# Fitting a nanobody to a TipAS antibiotic-recognition domain

The surface this nanobody covered was mostly helical, with acidic side chains lying beside leucines and aromatic rings and a short stretch of loop alongside. It belongs to a TipAS antibiotic-recognition domain-containing protein from Streptococcus hyointestinalis.

Target sequence: MLSYTKEEVLAFQKEAKEKWGDTEAYQDFAKRTQEELPSAVDDLRLLFASFGRMQDLPADTEEVQAQVKALKDYISEHFYECTDDILKGLGELYVTDQRFTDFIDQSGGRGTANYVNKAIAIYVK

Starting nanobody: QVQLQESGGGLVQPGGSLRLSCAASGSTSSIARTGWYRQAPGKQRELVAAILRGGTKLYADSVKGRFTISRDNAKNTVYLQMNSLKPEDTAVYYCTAGLLRKLSTYWGQGTQVTVSS

Backbone model:
């Protein structure tokens, strides 16, 4: 089943409205998020799959920390400005909301969401 | 406005190689990611590979180690090198581009890759 979590969509829509609420870009974004976010979901699945393949590495290694930066930059470039505080909150959400945990673990295998949160906690310290 | 032109598809034997090209034209400076989707008859499309603005490369597990995505910024062209091709790789391959701070996805017309004896 190709889907994305309700909380991901709501978080992206809320931030987009706050940031671009009266622009043509926001109008296009709002229209599409109700019907289509397929490439962003697919991109995120592959980003999390990469974390899943790295689970044998300590979370503080250069390669893992570079992947955290790639995730942060992806969110900033495609959704909203992802500050370190927001990224920290996202990492915690990934392990406290089962819908995010399931999406991430389906993408990268069991334990991936927990690993991502650990890697983010190191990145934002 | 971005236009994408794919090339390099064709018929190849199992174990063979092909290199797909995706030339972008128009407002290319706003491209945040370029990727390749594929769709076989009767199947859902799948993202095969993508290259992000910072150079990060993403691969589906089914192609990792066999396919390599790369970018030539001077030519505004992204390549997909496909090695060790299998019949399961048979599909129409679509180049796609995502723009900075927009959810618009631009699609090429597609190029057929057929892997058969």
């Amino acid at each position: 089943m190709l889907s994305y979590t309700k909380e991901e969509v709501l978080a992206f829509q809320k931030e987009a409205k706050e940031k671009w609420g009266d622009t043509e870009a926001y109008q296009d974004f709002a229209k599409r998020t109700q019907e289509e976010l397929p490439s962003a979901v697919d991109d995120l699945r592959l980003l999390f799959a990469s974390f899943g393949r790295m689970q044998d590495l300590p979370a503080d290694t250069e390669e893992v920390q570079a992947q955290v930066k790639a995730l942060k930059d992806y969110i900033s470039e495609h959704f909203y400005e992802c500050t370190d505080d927001i990224l920290k909150g996202l990492g915690e959400l990934y392990v406290t909301d089962q819908r995010f945990t399931d999406f991430i673990d389906q993408s990268g295998g069991r334990g991936t969401a927990n690993y991502v949160n650990k890697a983010i906690a190191i990145y934002v310290k | 406005q971005v236009q994408l032109q794919e090339s390099g598809g064709g018929l190849v034997q199992p174990g063979g190689s092909l290199r797909l090209s995706c030339a972008a034209s128009g407002s290319t400076s706003s491209i945040a990611r370029t990727g390749w989707y594929r769709q076989a008859p009767g199947k859902q499309r799948e993202l095969v590979a993508a290259i992000l603005r910072g150079g990060t490369k993403l691969y589906a597990d089914s192609v990792k180690g066999r396919f390599t995505i790369s970018r030539d910024n001077a030519k505004n062209t992204v390549y997909l090198q496909m090695n060790s091709l299998k019949p399961e790789d048979t599909a129409v391959y679509y180049c796609t581009a995502g723009l900075l701070r927009k959810l618009s996805t631009y699609w090429g017309q597609g190029t057929q890759v057929t892997v058969s004896s």

All structures and binding effects here were computed with a model, and none was measured. Residues are numbered sequentially along each chain, without an antibody numbering scheme.

At the start, the binder's framework and CDR2 lay against target D42, D43, L46 and L47, with CDR2 extending to A70, Y74 and E77. Binder R33 formed a salt bridge with target D43, and CDR3 reached target F29, T33, S39 and E77. Each mutant was compared with the parent sequence, meaning the best design up to that point.

## 1. R53→H

Binder R53, in CDR2, rested against target E77. With histidine there, predicted binding was unchanged, and the parent sequence stayed. The ring also lay on E77, suggesting that this contact did not require arginine's full positive charge.

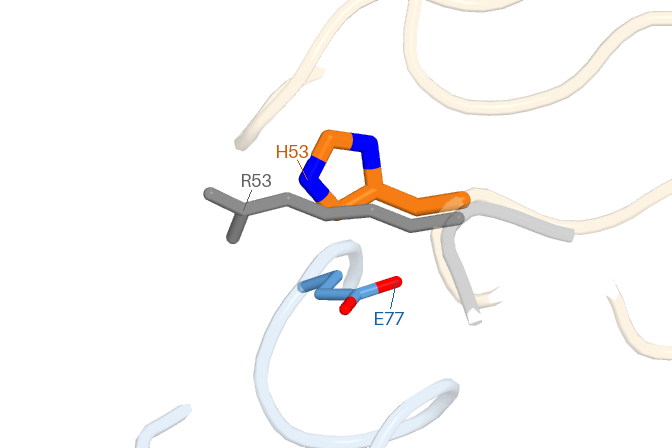
R53→H beside target E77, with the old side chain in gray, the new one in orange and target residues in blue. The close-ups each come from a single predicted structure, whose polar contacts are dashed; the discussion ignores those that don't recur across predictions.

## 2. L58→S

Binder L58, also in CDR2, nestled against target L46 and L47. The serine mutant was expected to be a much weaker binder and was dropped. The model could no longer place it reliably. A small polar side chain probably left the target leucines without a suitable hydrophobic partner.

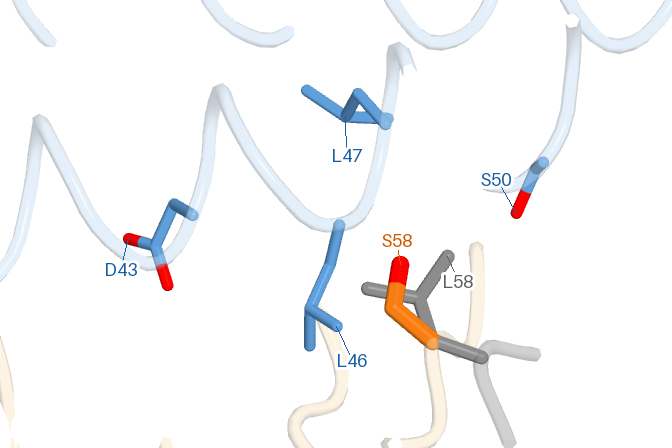
L58→S with target D43, L46, L47 and S50.

## 3. L103→F

In CDR3, binder L103 touched target F29 and T33. Phenylalanine made no appreciable difference to predicted binding and was not kept. It met target F29, R32, E36 and H78, while binder T105 lost its hydrogen bond to target S39. The gains and losses may have canceled.

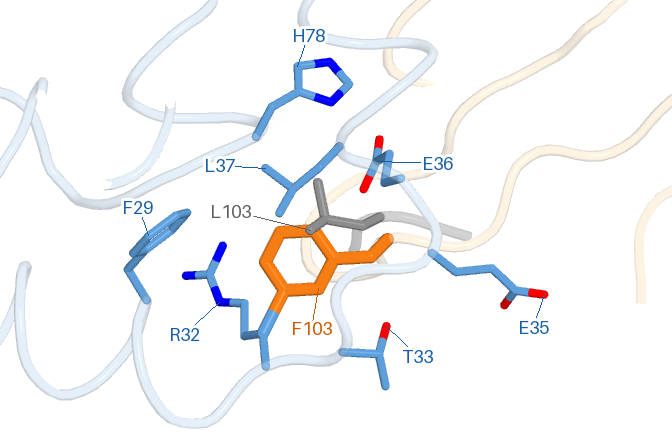
L103→F among target residues including F29, R32, T33, E36 and H78.

## 4. L58→E

This replacement put a negative charge where binder L58 met target L46 and L47. Predicted binding fell sharply, so leucine stayed. No dependable pose emerged, but a carboxylate would plausibly be unwelcome against leucines and close to the target's acidic D42 and D43.

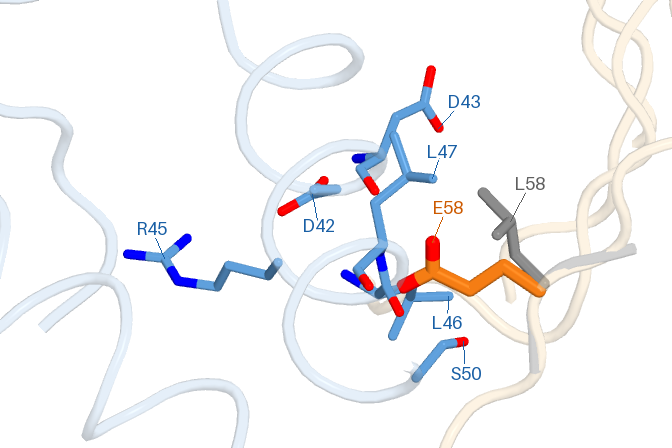
L58→E, superimposed on the parent's pose, with target D42, D43, R45, L46, L47 and S50.

## 5. L58→F

Phenylalanine offered a larger hydrophobic group in place of binder L58, against target L46 and L47. This mutant was expected to bind far more weakly and was discarded. Its placement was uncertain too. Hydrophobicity alone seemed insufficient, perhaps because a broad, rigid ring did not fit.

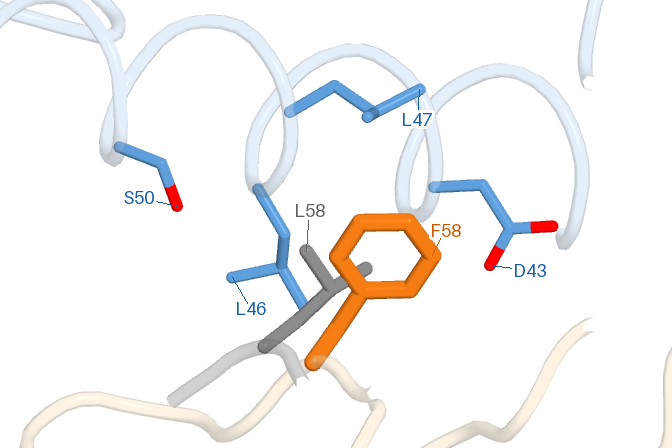
L58→F with target D43, L46, L47 and S50.

## 6. R53→Y

Tyrosine replaced binder R53 at its contact with target E77. Predicted binding was reduced, and arginine remained. The tyrosine still leaned on E77, and binder R33 gained packing against target D43, so the contacts did not explain the loss.

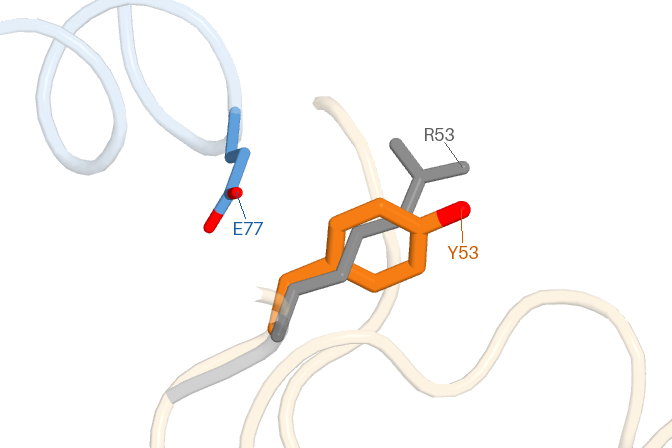
R53→Y beside target E77.

## 7. Y59→F

Binder Y59, in CDR2, only grazed target L46 and R53. Removing its hydroxyl left predicted binding about where it was, and the parent sequence stood. Phenylalanine made the same glancing contacts, while binder L58 picked up target D43. The hydroxyl apparently contributed little.

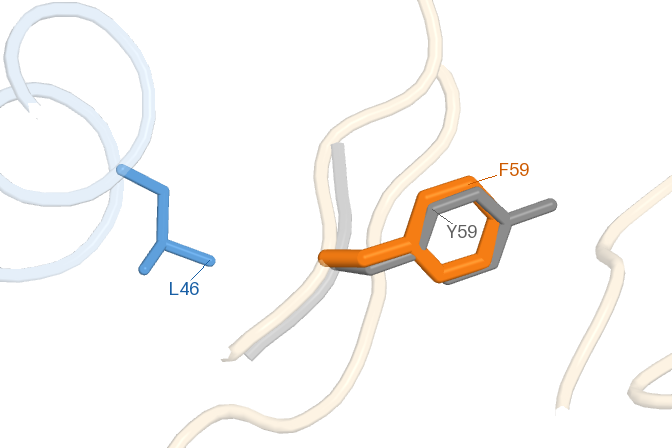
Y59→F near target L46.

## 8. L58→I

Isoleucine kept the size and hydrophobicity of binder L58, the partner of target L46 and L47, but moved the branch nearer the backbone. Predicted binding was greatly reduced, and the replacement was rejected. Again the model found no convincing arrangement. Together with the serine, glutamate and phenylalanine results, this suggested a need for leucine's particular shape.

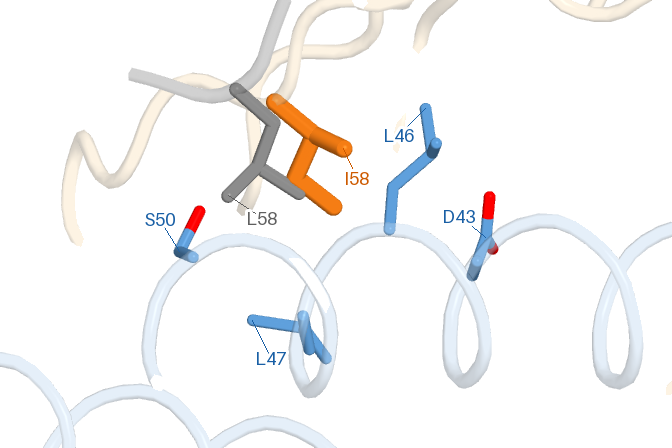
L58→I with target D43, L46, L47 and S50.

## 9. T105→Y

Binder T105, in CDR3, made a hydrogen bond to target S39. The tyrosine mutant was expected to be a stronger binder and became the parent sequence. Y105 packed against S39 and hydrogen-bonded to its backbone, as well as to target D43 and Y74. The ring probably filled space that threonine could not reach, though this mutant could not separate packing from hydrogen bonding.

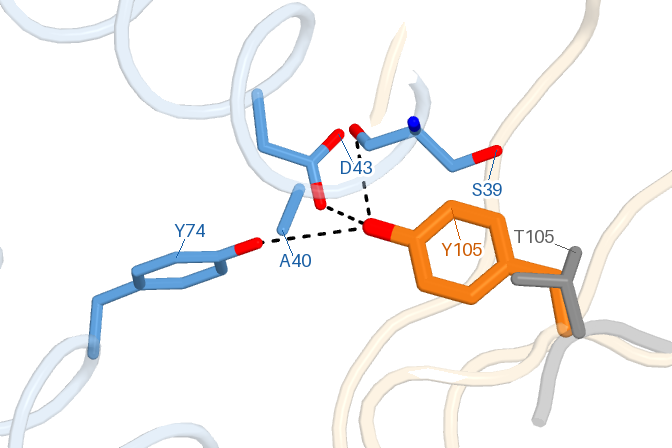
T105→Y with target S39, A40, D43 and Y74.

## 10. R101→G

Binder R101, in CDR3, held target E77 through a hydrogen bond between their backbones. Glycine improved predicted binding and was carried forward alongside Y105. That bond survived, and binder K102 gained a backbone hydrogen bond to target H78. Glycine's flexibility may have let the loop settle more closely against the target helix.

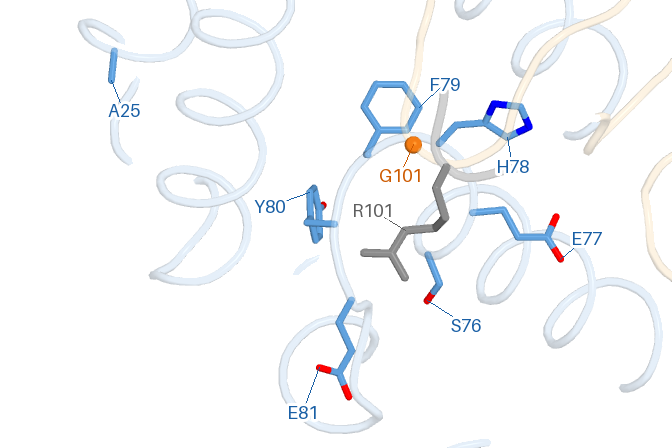
R101→G near target S76, E77, H78, F79, Y80 and E81.

## 11. L58→I

With Y105 and G101 now present, isoleucine again replaced binder L58 against target L46 and L47. The result was expected to be a weaker binder, so leucine was retained. This time the model did place the mutant: I58 touched target D43, L46 and L47, and binder L52 also reached target L47. The altered CDR3 may have helped hold the pose, while isoleucine's shape apparently still fitted less well.

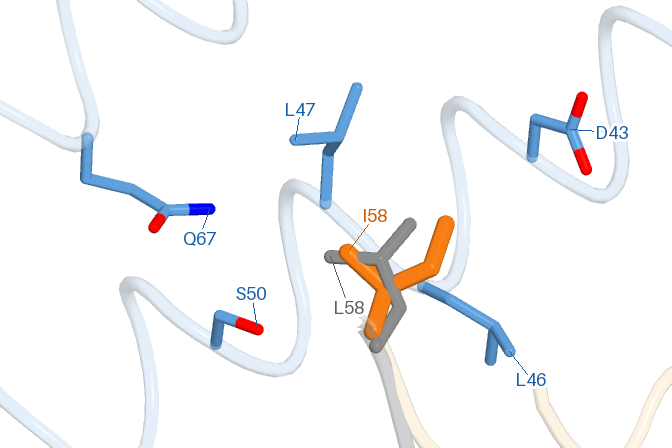
L58→I with target D43, L46, L47, S50 and Q67.

## 12. K102→G

Binder K102, in CDR3, had a backbone hydrogen bond to target H78. Predicted binding held steady with glycine, which was not adopted. G102 merely brushed target E77 and H78, and the bond was gone. That bond therefore seemed dispensable, which also cautioned against giving it all the credit for R101→G.

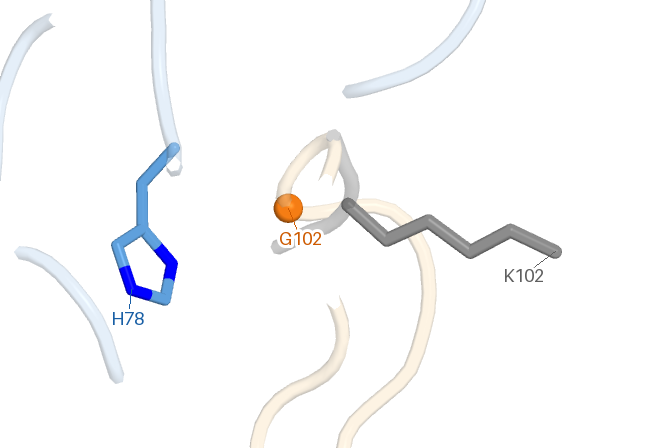
K102→G near target H78, with the old binder superimposed on the new pose.

## 13. Y59→F

In the updated parent sequence, binder Y59 still sat at the fringe of target L46 and R53. Phenylalanine again left predicted binding unchanged, and tyrosine stayed. The contacts remained faint, consistent with a hydroxyl that mattered little in either background.

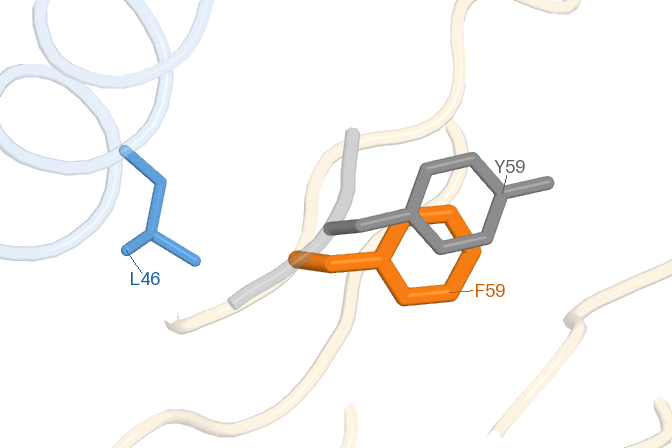
Y59→F near target L46.

## 14. Y105→F

By this point binder Y105 packed on target S39 and hydrogen-bonded to target D43. Without the hydroxyl, predicted binding was improved, and this mutant became the parent sequence. F105 lay against target S39 and A40. Binder Y37 and W107 gained contact with target P38, and binder L58 with target D43. The ring was thus probably the useful part of tyrosine, and shedding a polar group may have allowed snugger packing.

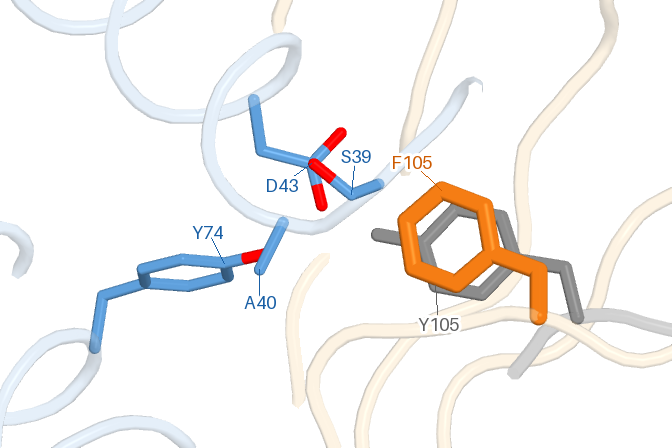
Y105→F with target S39, A40, D43 and Y74.

## 15. L52→M

Binder L52, in CDR2, sat against target Y74. Methionine gave what was expected to be a weaker binder, and it was set aside. M52 touched both A70 and Y74 on the target, and binder A32 regained contact with target H78. These additions did not account for the decline, though ordering a more flexible side chain may have carried a cost.

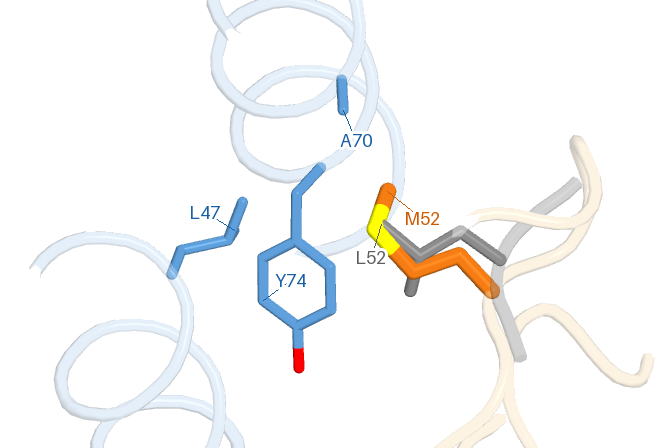
L52→M with target L47, A70 and Y74.

## 16. L103→V

Binder L103 had by now shifted to pack against target D28, A40, H78 and F79, with a hydrogen bond joining its backbone to that of A40. Valine had no clear effect on predicted binding, and the parent sequence was kept. It preserved the backbone bond and the packing on A40 and F79, which may have been the contacts that mattered most.

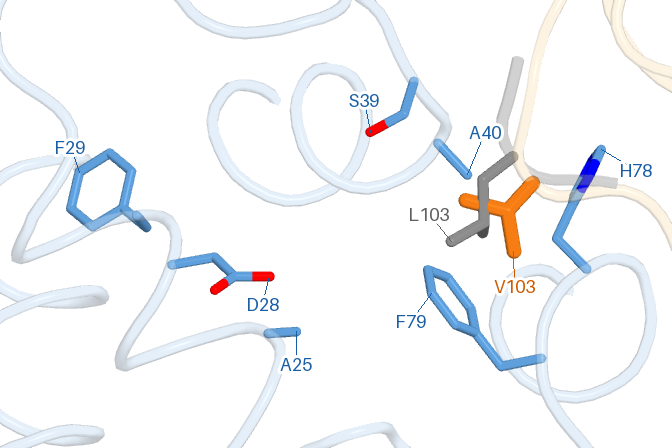
L103→V among target residues including D28, A40, H78 and F79.

## What the predictions favor

The best design carried R101→G + T105→F, the latter reached by way of tyrosine. It was expected to be a much stronger binder than the starting nanobody, and its interface was modeled with confidence.

Final nanobody: QVQLQESGGGLVQPGGSLRLSCAASGSTSSIARTGWYRQAPGKQRELVAAILRGGTKLYADSVKGRFTISRDNAKNTVYLQMNSLKPEDTAVYYCTAGLLGKLSFYWGQGTQVTVSS

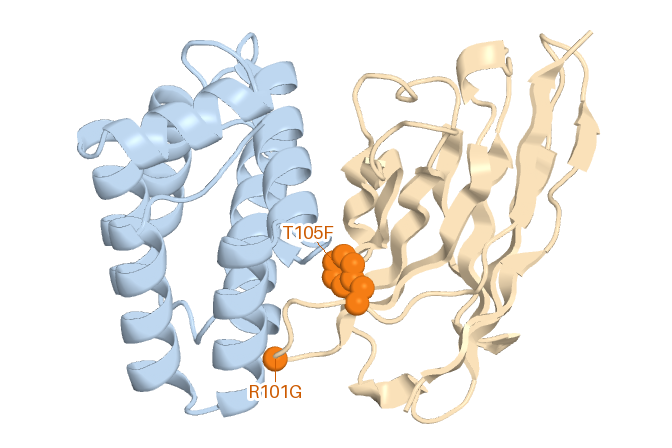
The final complex, with the target in pale blue, the binder in pale orange and side chains that differ from the start as orange spheres.

The predictions favored leucine at binder position 58, against target L46 and L47, and leucine over methionine at 52, against target Y74. In CDR3, they favored phenylalanine at 105, on target S39 and A40, and glycine at 101, where the backbone bonded to target E77. Binder R33, Y37 and D61 made polar contacts with target D43, D42 and R53, respectively, but were never varied.

There was more latitude at binder position 103, which accepted the hydrophobic side chains tried, and at 59 and 102, which tolerated phenylalanine and glycine, respectively. Binder position 53 accepted arginine or histidine. The predictions argued against tyrosine at 53, methionine at 52 and, above all, a polar, charged, aromatic or differently branched side chain at 58.